Student: The target is an acetyltransferase, a ribosomal protein N-acetylase from Verrucomicrobiota.

Target sequence: MPLATRSAASSSLRLRQWRDADLAPFTAMNADADVMRFFLKRLTHDESAALMQRFRDGIEQRGWGLWAVEVDGEFAGLAGLNEPAWETHFTPCVEIGWRFHKKFWGRGIAFAAASMAMTYARDTLRLPELVAFTTETNLCSRRLMERLGFSRNPHDDFPHPAVPENHPLRPHVLYRKRWE

Starting minibinder: MIRVEADSMTLEGGRFTFEFRLRRGGSSRIVRIAFSERNLSKNFRLSDILDEQAAAFAASDDEEDVDVDLDLD

Folding the sequences together gives this model.
């Protein structure tokens, strides 16, 4: 049987535990103004290192979390699951999230990585629901949430508790995916 | 008590491979479950396979890793 597809450049996409070598590209990604457009600020090297260590520790302790994502052996970003530490009307919950270096945008990578994380959430963690949220102006992430089968109820909109009062990014929208 | 952890999740050549570590105290076993992308939403259940493997691991001494291929056409 020949290979079902003849894409010589078929990509290898992998979600995995963080490695020390991820720090340099993760730092570069978090310093990029386009990638961080909908976050409060770009991150310094030390802030990226602390964040990477938190993600690494979380996976070590729980067996799941926000994984490093590789495309053809190259660090591309992060995708996975998280339990927000702050309280609002929909917590406790498990959220899904992603962030990719912009050289990997527009290639279907975020959709594929998120789909793997959703499969893990449904089948391994046996969750009845995931949430996804973003600032209301992040239209690209909202469209991806919709493509992944999440839906929004405007009554679920919330001010993100970690964003300062009156900051333009504070209004957030909440999307839910339920498996019934 | 058996804990189940995802070591990696890979998509290559249209096939998924989910690699799980089952832990029992200081012991562990790797379960690799592979399936094609076209079967992602079909009626198989990773949880059923993991429950079966966790039960087998709990009932025996440390065994070799297990590979499961769900692409039974």

Tutor: All the structures and outcomes here come from computation, not from experiment.

Student: The first step edits the binder with Leu11Met/Ser47Asn. Is that variant predicted to bind more strongly?

Tutor: No, it is predicted to bind more weakly. Binder Leu11, on the first strand, pairs its backbone with target Leu13 and rests against target Met116. Binder Ser47, on the helix, hydrogen-bonds through its backbone to target Asp123 and Arg126. The variant cannot be placed reliably on the target, and either edit could be responsible. The starting design remains the incumbent, our best so far.

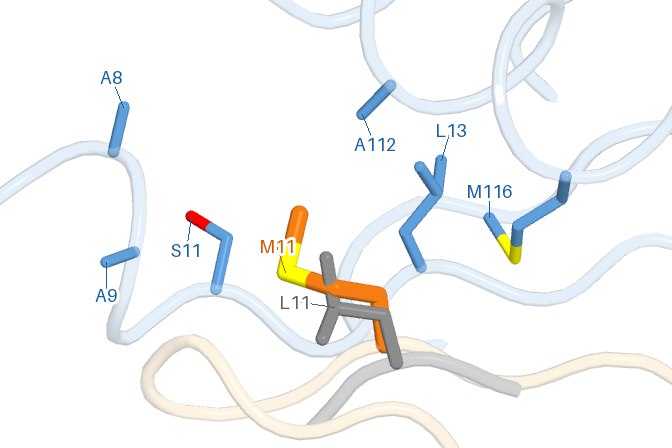
Leu11Met is shown near target Leu13, Ala112 and Met116, with the old side chain gray, the new one orange and target residues blue. Each close-up shows one of several predicted models, with close polar atoms joined by dashes; the text follows the consensus of the predictions, so the two can differ.

Student: Up, down or flat: predicted binding after Thr10Ala/Asp51Val?

Tutor: Down, sharply. Binder Thr10 only grazes the target, while binder Asp51 forms a salt bridge from the helix to target Arg126. Valine cannot supply that charge, and alanine favors a strand less than threonine does. Either might matter, but there is no dependable model of the new complex.

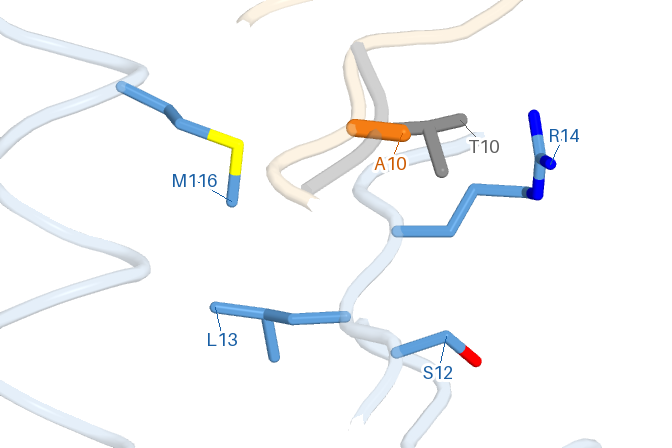
Thr10Ala is shown with target Ser12, Leu13, Arg14 and Met116.

Student: How would you describe the expected impact of Ser8Asp/Thr10Glu?

Tutor: Strongly negative, most likely. Binder Ser8 lies against target Arg14, and binder Thr10 sits close by. Acidic side chains might seem natural partners for an arginine, yet no convincing binding arrangement emerges. The contacts do not explain this loss.

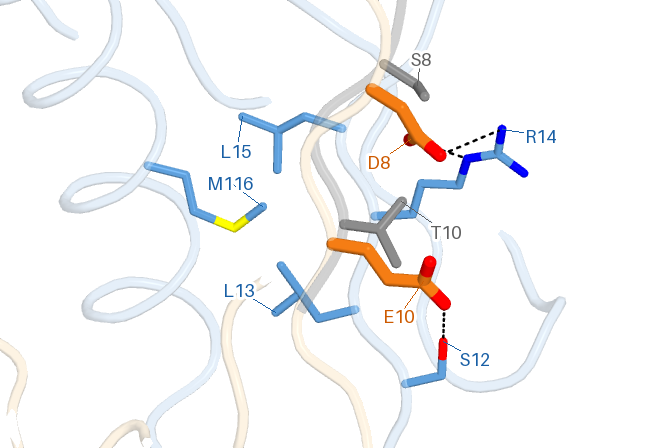
Ser8Asp/Thr10Glu is shown beside the target stretch from Ser12 to Leu15.

Student: Is Leu11Ile predicted to strengthen binding?

Tutor: No, modelled binding is far weaker. Isoleucine is as large and as hydrophobic as leucine, but it branches at the beta carbon, next to the backbone. That shape may fit poorly against target Met116, although the variant's own placement is uncertain.

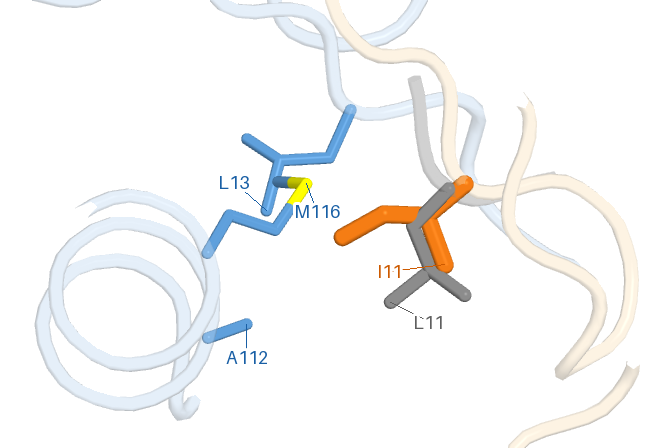
Leu11Ile, laid onto the earlier design's pose, is shown with target Leu13, Ala112 and Met116.

Student: Does Thr10Ser send predicted binding up, down or nowhere?

Tutor: It stays about flat, so the incumbent stands. Binder Ser10 settles against target Arg14, which threonine only brushed, and binder Gly14 gains a backbone hydrogen bond with target Ala9. However, binder Ser8, Leu11 and Phe20 lose some packing, and binder Arg45 meets the similarly charged target Arg122. The gains and losses may cancel.

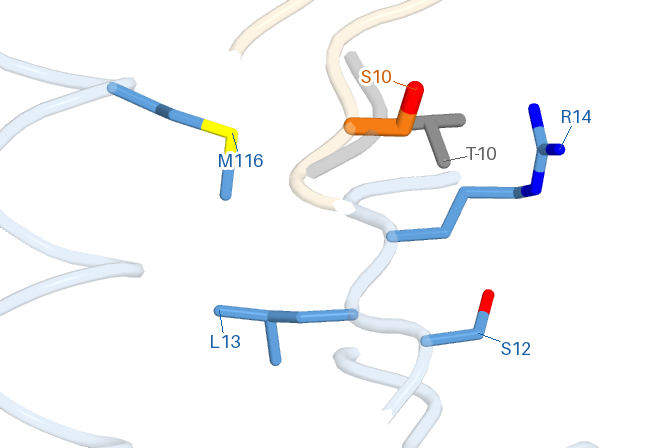
Thr10Ser is shown with target Ser12, Leu13, Arg14 and Met116.

Student: What effect is expected from Glu12Ser/Ala54Glu?

Tutor: A negative one, most likely. Binder Glu12 touches target Ser12, whereas binder Ala54, in the helix, has no lasting contact with the target. Without a trustworthy structure for the variant, the cause stays open.

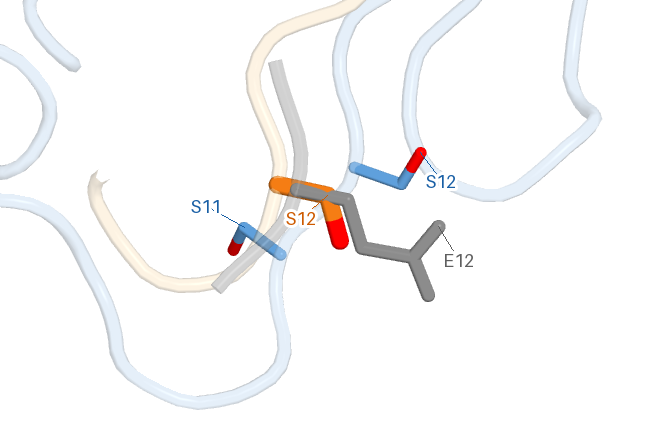
Glu12Ser is shown beside target Ser11 and Ser12.

Student: Is the Leu11Val variant predicted to bind more strongly?

Tutor: No, it is predicted to bind much more weakly, and its position on the target is unresolved. Valine is shorter than leucine and might not reach target Met116. But isoleucine also does badly at full size, so their shared beta branching is a plausible problem.

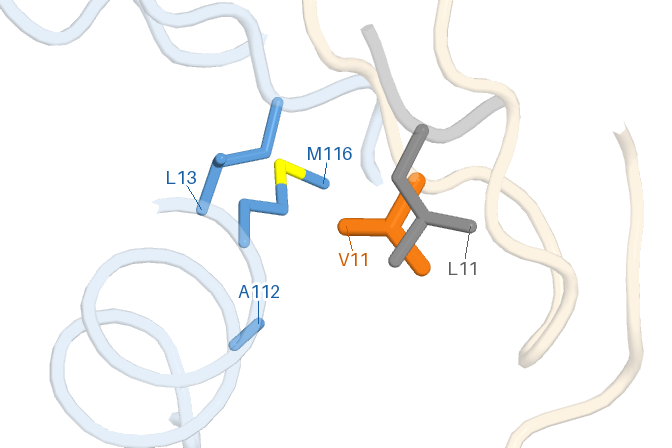
Leu11Val is shown with target Leu13, Ala112 and Met116.

Student: Up, down or flat for Ser8Pro/Leu11Lys/Leu50Phe?

Tutor: Down, by the prediction. Proline removes a backbone hydrogen-bond donor from the strand beside target Arg14, and lysine brings a charge to where leucine meets the nonpolar target Met116. Phenylalanine enlarges a helix residue that just skims target Thr124. With no reliable complex, none can be singled out.

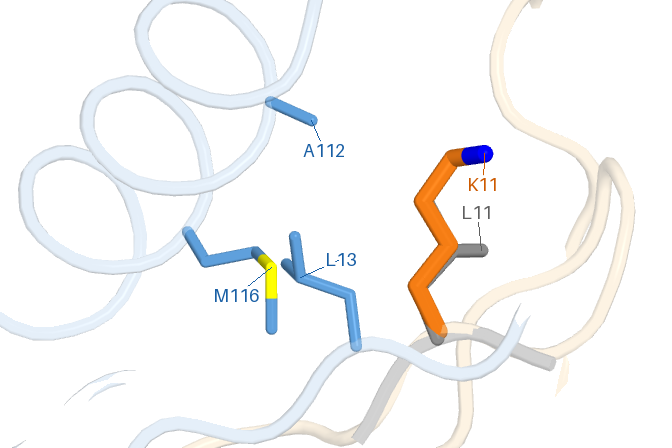
Leu11Lys is shown with target Leu13, Ala112 and Met116.

Student: How would you describe the computed impact of Leu11Val/Ser47Asp?

Tutor: Very negative, most likely. Aspartate might suit target Arg126 or be repelled by target Asp123, both neighbors of binder Ser47, but the new contacts are unknown. Since Leu11Val alone already causes a large drop, this step says little about the aspartate.

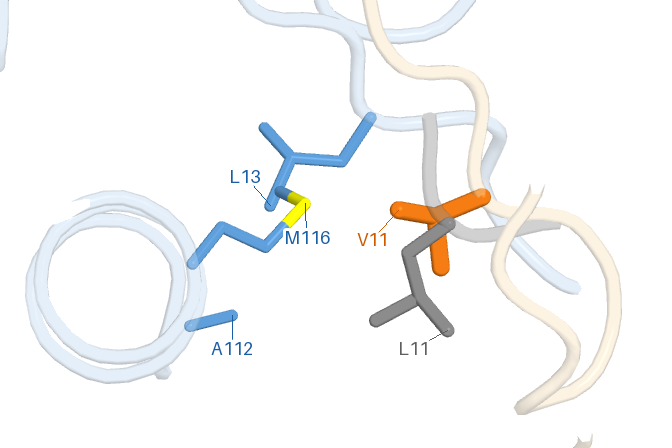
Leu11Val, overlaid on the earlier design's pose, is shown near target Leu13, Ala112 and Met116.

Student: Is Ser8Asp/Leu46Met/Leu70Ile expected to bind more tightly?

Tutor: No, expected binding is weaker, with no clear bound arrangement. In the incumbent, Ser8 contacts target Arg14, Leu46 leans on target Asp123, and the loop residue Leu70 makes no steady contact. Both variants containing Ser8Asp lose ground, which casts suspicion on it, but neither isolates it.

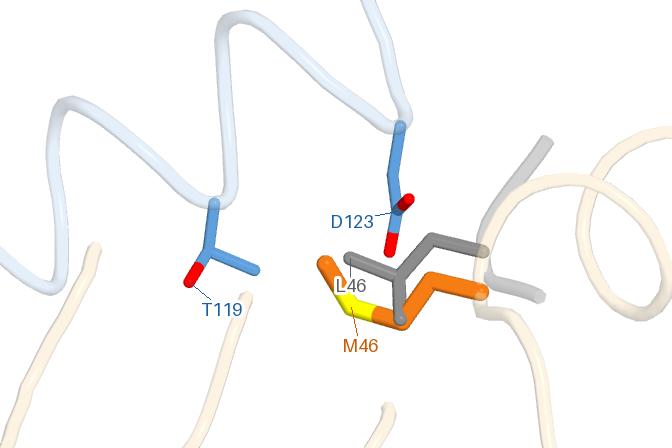
Leu46Met is shown with target Thr119 and Asp123.

Student: Up, down or flat: predicted binding after Glu12Lys/Asn43Ser?

Tutor: Up, and this becomes the incumbent. On the binder helix, Ser43 hydrogen-bonds to target Asp123, where asparagine had no stable partner. A short hydroxyl side chain is a good donor for a carboxylate. Binder Lys12 touches target Ser12 just as glutamate did. Elsewhere, binder Glu37 engages target Leu3 and the backbone of binder Lys42 bonds to target Arg122, while binder Asp51 loses its salt bridge. The new serine bond is an appealing explanation, but the charge reversal could contribute too.

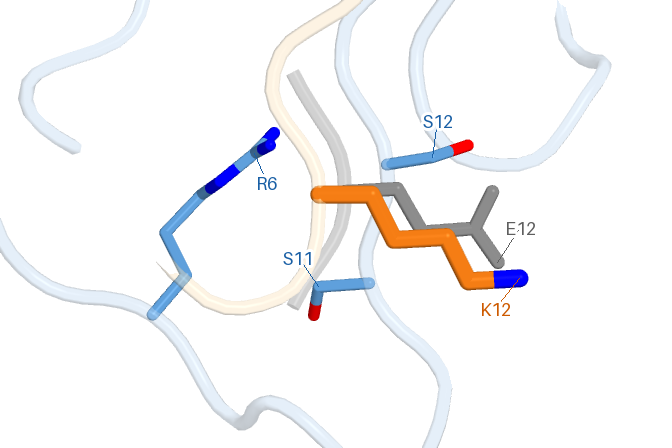
Glu12Lys is shown with target Arg6, Ser11 and Ser12.

Student: With those edits carried forward, what impact is expected from Lys42Ser/Glu52Phe?

Tutor: A heavily negative one, most likely. Binder position 42 loses its backbone bond to target Arg122, and binder Leu46 loses one with target Asp123. Neither side chain at binder position 52 holds on to the target. The helix may sit differently, but other contacts appear, including the bridge from binder Asp51 to target Arg126, so the contacts hardly explain so large a drop.

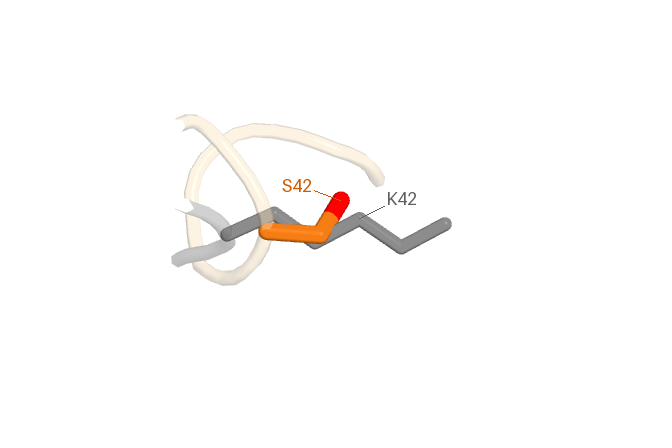
Lys42Ser is shown with no target residue near enough to draw.

Student: Is Arg3Ile/Phe20Ser predicted to bind more strongly?

Tutor: No, predicted binding is far weaker. Binder Arg3 hydrogen-bonds to the backbone of target Glu60, which an isoleucine side chain cannot do. Binder Phe20, on the second strand, nestles against target Tyr120 and Thr124, and serine would remove most of that nonpolar surface. Either loss could explain why the variant finds no well-defined position.

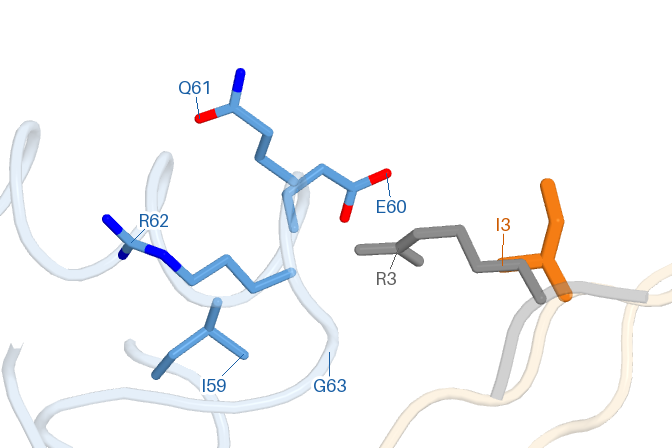
Arg3Ile is shown beside the target stretch from Ile59 to Gly63.

Student: And Glu5Phe: up, down or flat?

Tutor: Up, by a large predicted margin, so it joins the incumbent. Binder Glu5, on the first strand, sat against target Gly63 and near the negative charge of target Glu60. Phenylalanine lies against both, probably replacing repulsion with useful packing. Neighboring binder Ala6 also gains a backbone hydrogen bond and packing with target Trp67. Binder Leu40, Lys42 and Leu46 give up backbone bonds to the target, which suggests those bonds are dispensable here.

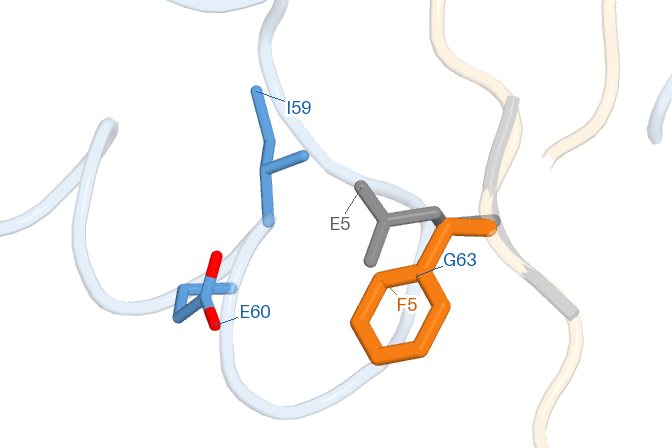
Glu5Phe is shown with target Ile59, Glu60 and Gly63.

Student: How would you describe the modelled impact of Ala6Ser?

Tutor: Negative, most likely. Serine keeps alanine's backbone pairing with target Gly63 and still touches target Trp67 and Tyr120. However, the backbone bond to that tryptophan disappears, and binder Thr10 slips off target Arg14. A hydroxyl probably suits this aromatic environment less than a plain methyl group does.

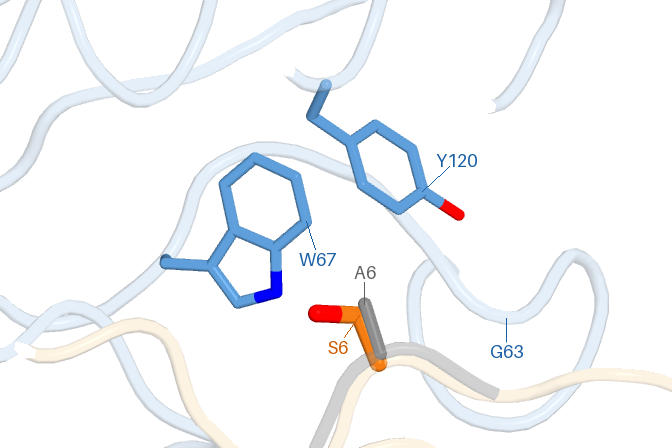
Ala6Ser is shown with target Gly63, Trp67 and Tyr120.

Student: Is Leu11Phe/Arg23Pro predicted to improve binding?

Tutor: No, it is predicted to weaken it greatly. Binder Phe11 retains the contacts with target Leu13 and Met116 and also reaches target Leu3 and Ala9. Binder Pro23 loses arginine's salt bridge to target Glu60 and may distort the second strand. Binder Ala6 and Thr10 lose packing as well. Proline is a reasonable suspect, but crowding by the larger ring cannot be excluded.

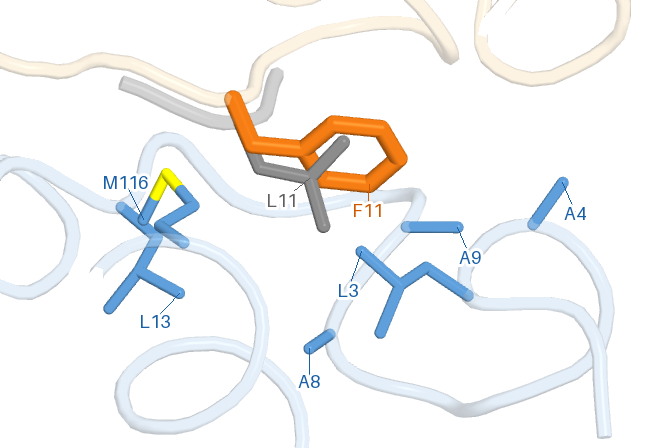
Leu11Phe is shown with target Leu3, Ala9, Leu13 and Met116.

Student: Up, down or flat: predicted binding after Phe44Gly/Leu46Met/Ser47Ala?

Tutor: Up, and all three helix edits are kept. Binder Gly44, like the phenylalanine before it, scarcely meets target Asp123, and binder Met46 rests on that aspartate as leucine did. Binder Ala47 gives up serine's side-chain hydrogen bonds but retains the backbone bond with target Asp123 and the packing against target Arg126. Alanine favors a helix more than serine does, though glycine works the other way. The contacts do not explain the gain, and no single edit can take the credit.

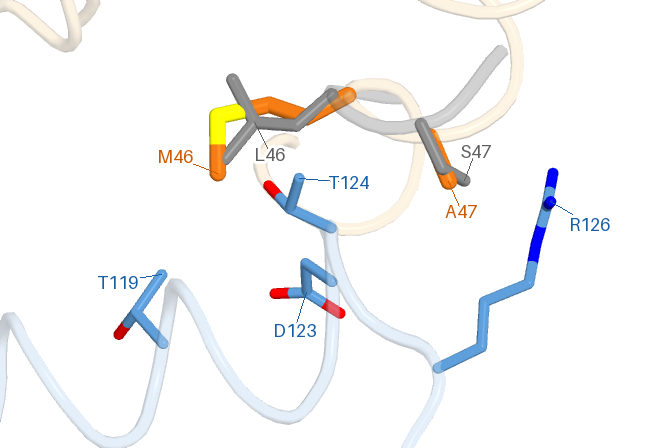
Leu46Met/Ser47Ala is shown with target Thr119, Asp123, Thr124 and Arg126.

Student: Which design comes out best overall?

Tutor: This incumbent, carrying Glu5Phe/Glu12Lys/Asn43Ser/Phe44Gly/Leu46Met/Ser47Ala. It is predicted to bind far better than the start, and its interface is modelled with confidence.

Its sequence is: MIRVFADSMTLKGGRFTFEFRLRRGGSSRIVRIAFSERNLSKSGRMADILDEQAAAFAASDDEEDVDVDLDLD

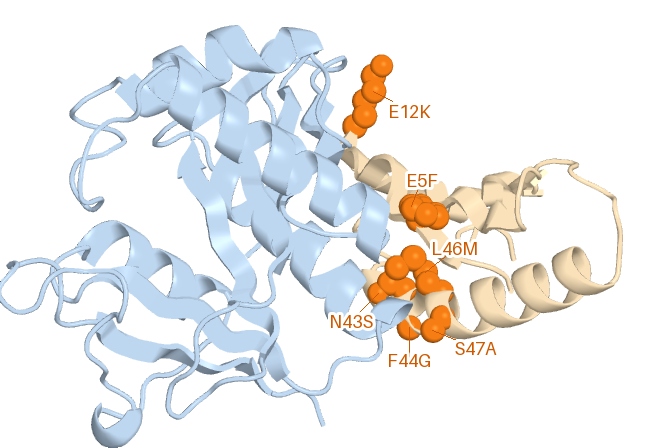
The final complex is shown with the target pale blue, the binder pale orange and side chains that differ from the start as orange spheres.

Student: So what does this target want from a binder?

Tutor: The predictions favor a first strand whose backbone pairs with the target, joining binder Ala6, Met9 and Leu11 to target Gly63, Leu15 and Leu13, respectively. Those nonpolar side chains, with binder Phe16, Phe18 and Phe20, cover the target surface around Trp67, Met116, Thr119 and Tyr120. Single edits give the clearest preferences in the binder: phenylalanine over glutamate at position 5, alanine over serine at 6, and leucine over beta-branched residues at 11. Position 10 accepts threonine or serine.

Around that core, the favored design uses binder Arg3 to reach the backbone of target Gln61, Arg23 to pair with target Glu60, and Glu37 to hold target Leu3. Its helix presents Ser43, Met46 and the backbone of a small Ala47 to target Asp123, and the acidic Asp48 and Asp51 to target Arg126.

The predictions argue against an acid beside target Glu60 or a hydroxyl against target Trp67. More tentatively, because those edits come in combinations, they also disfavor proline in the binder's strands, acids at its positions 8 and 10, and removing its aromatic ring at position 20.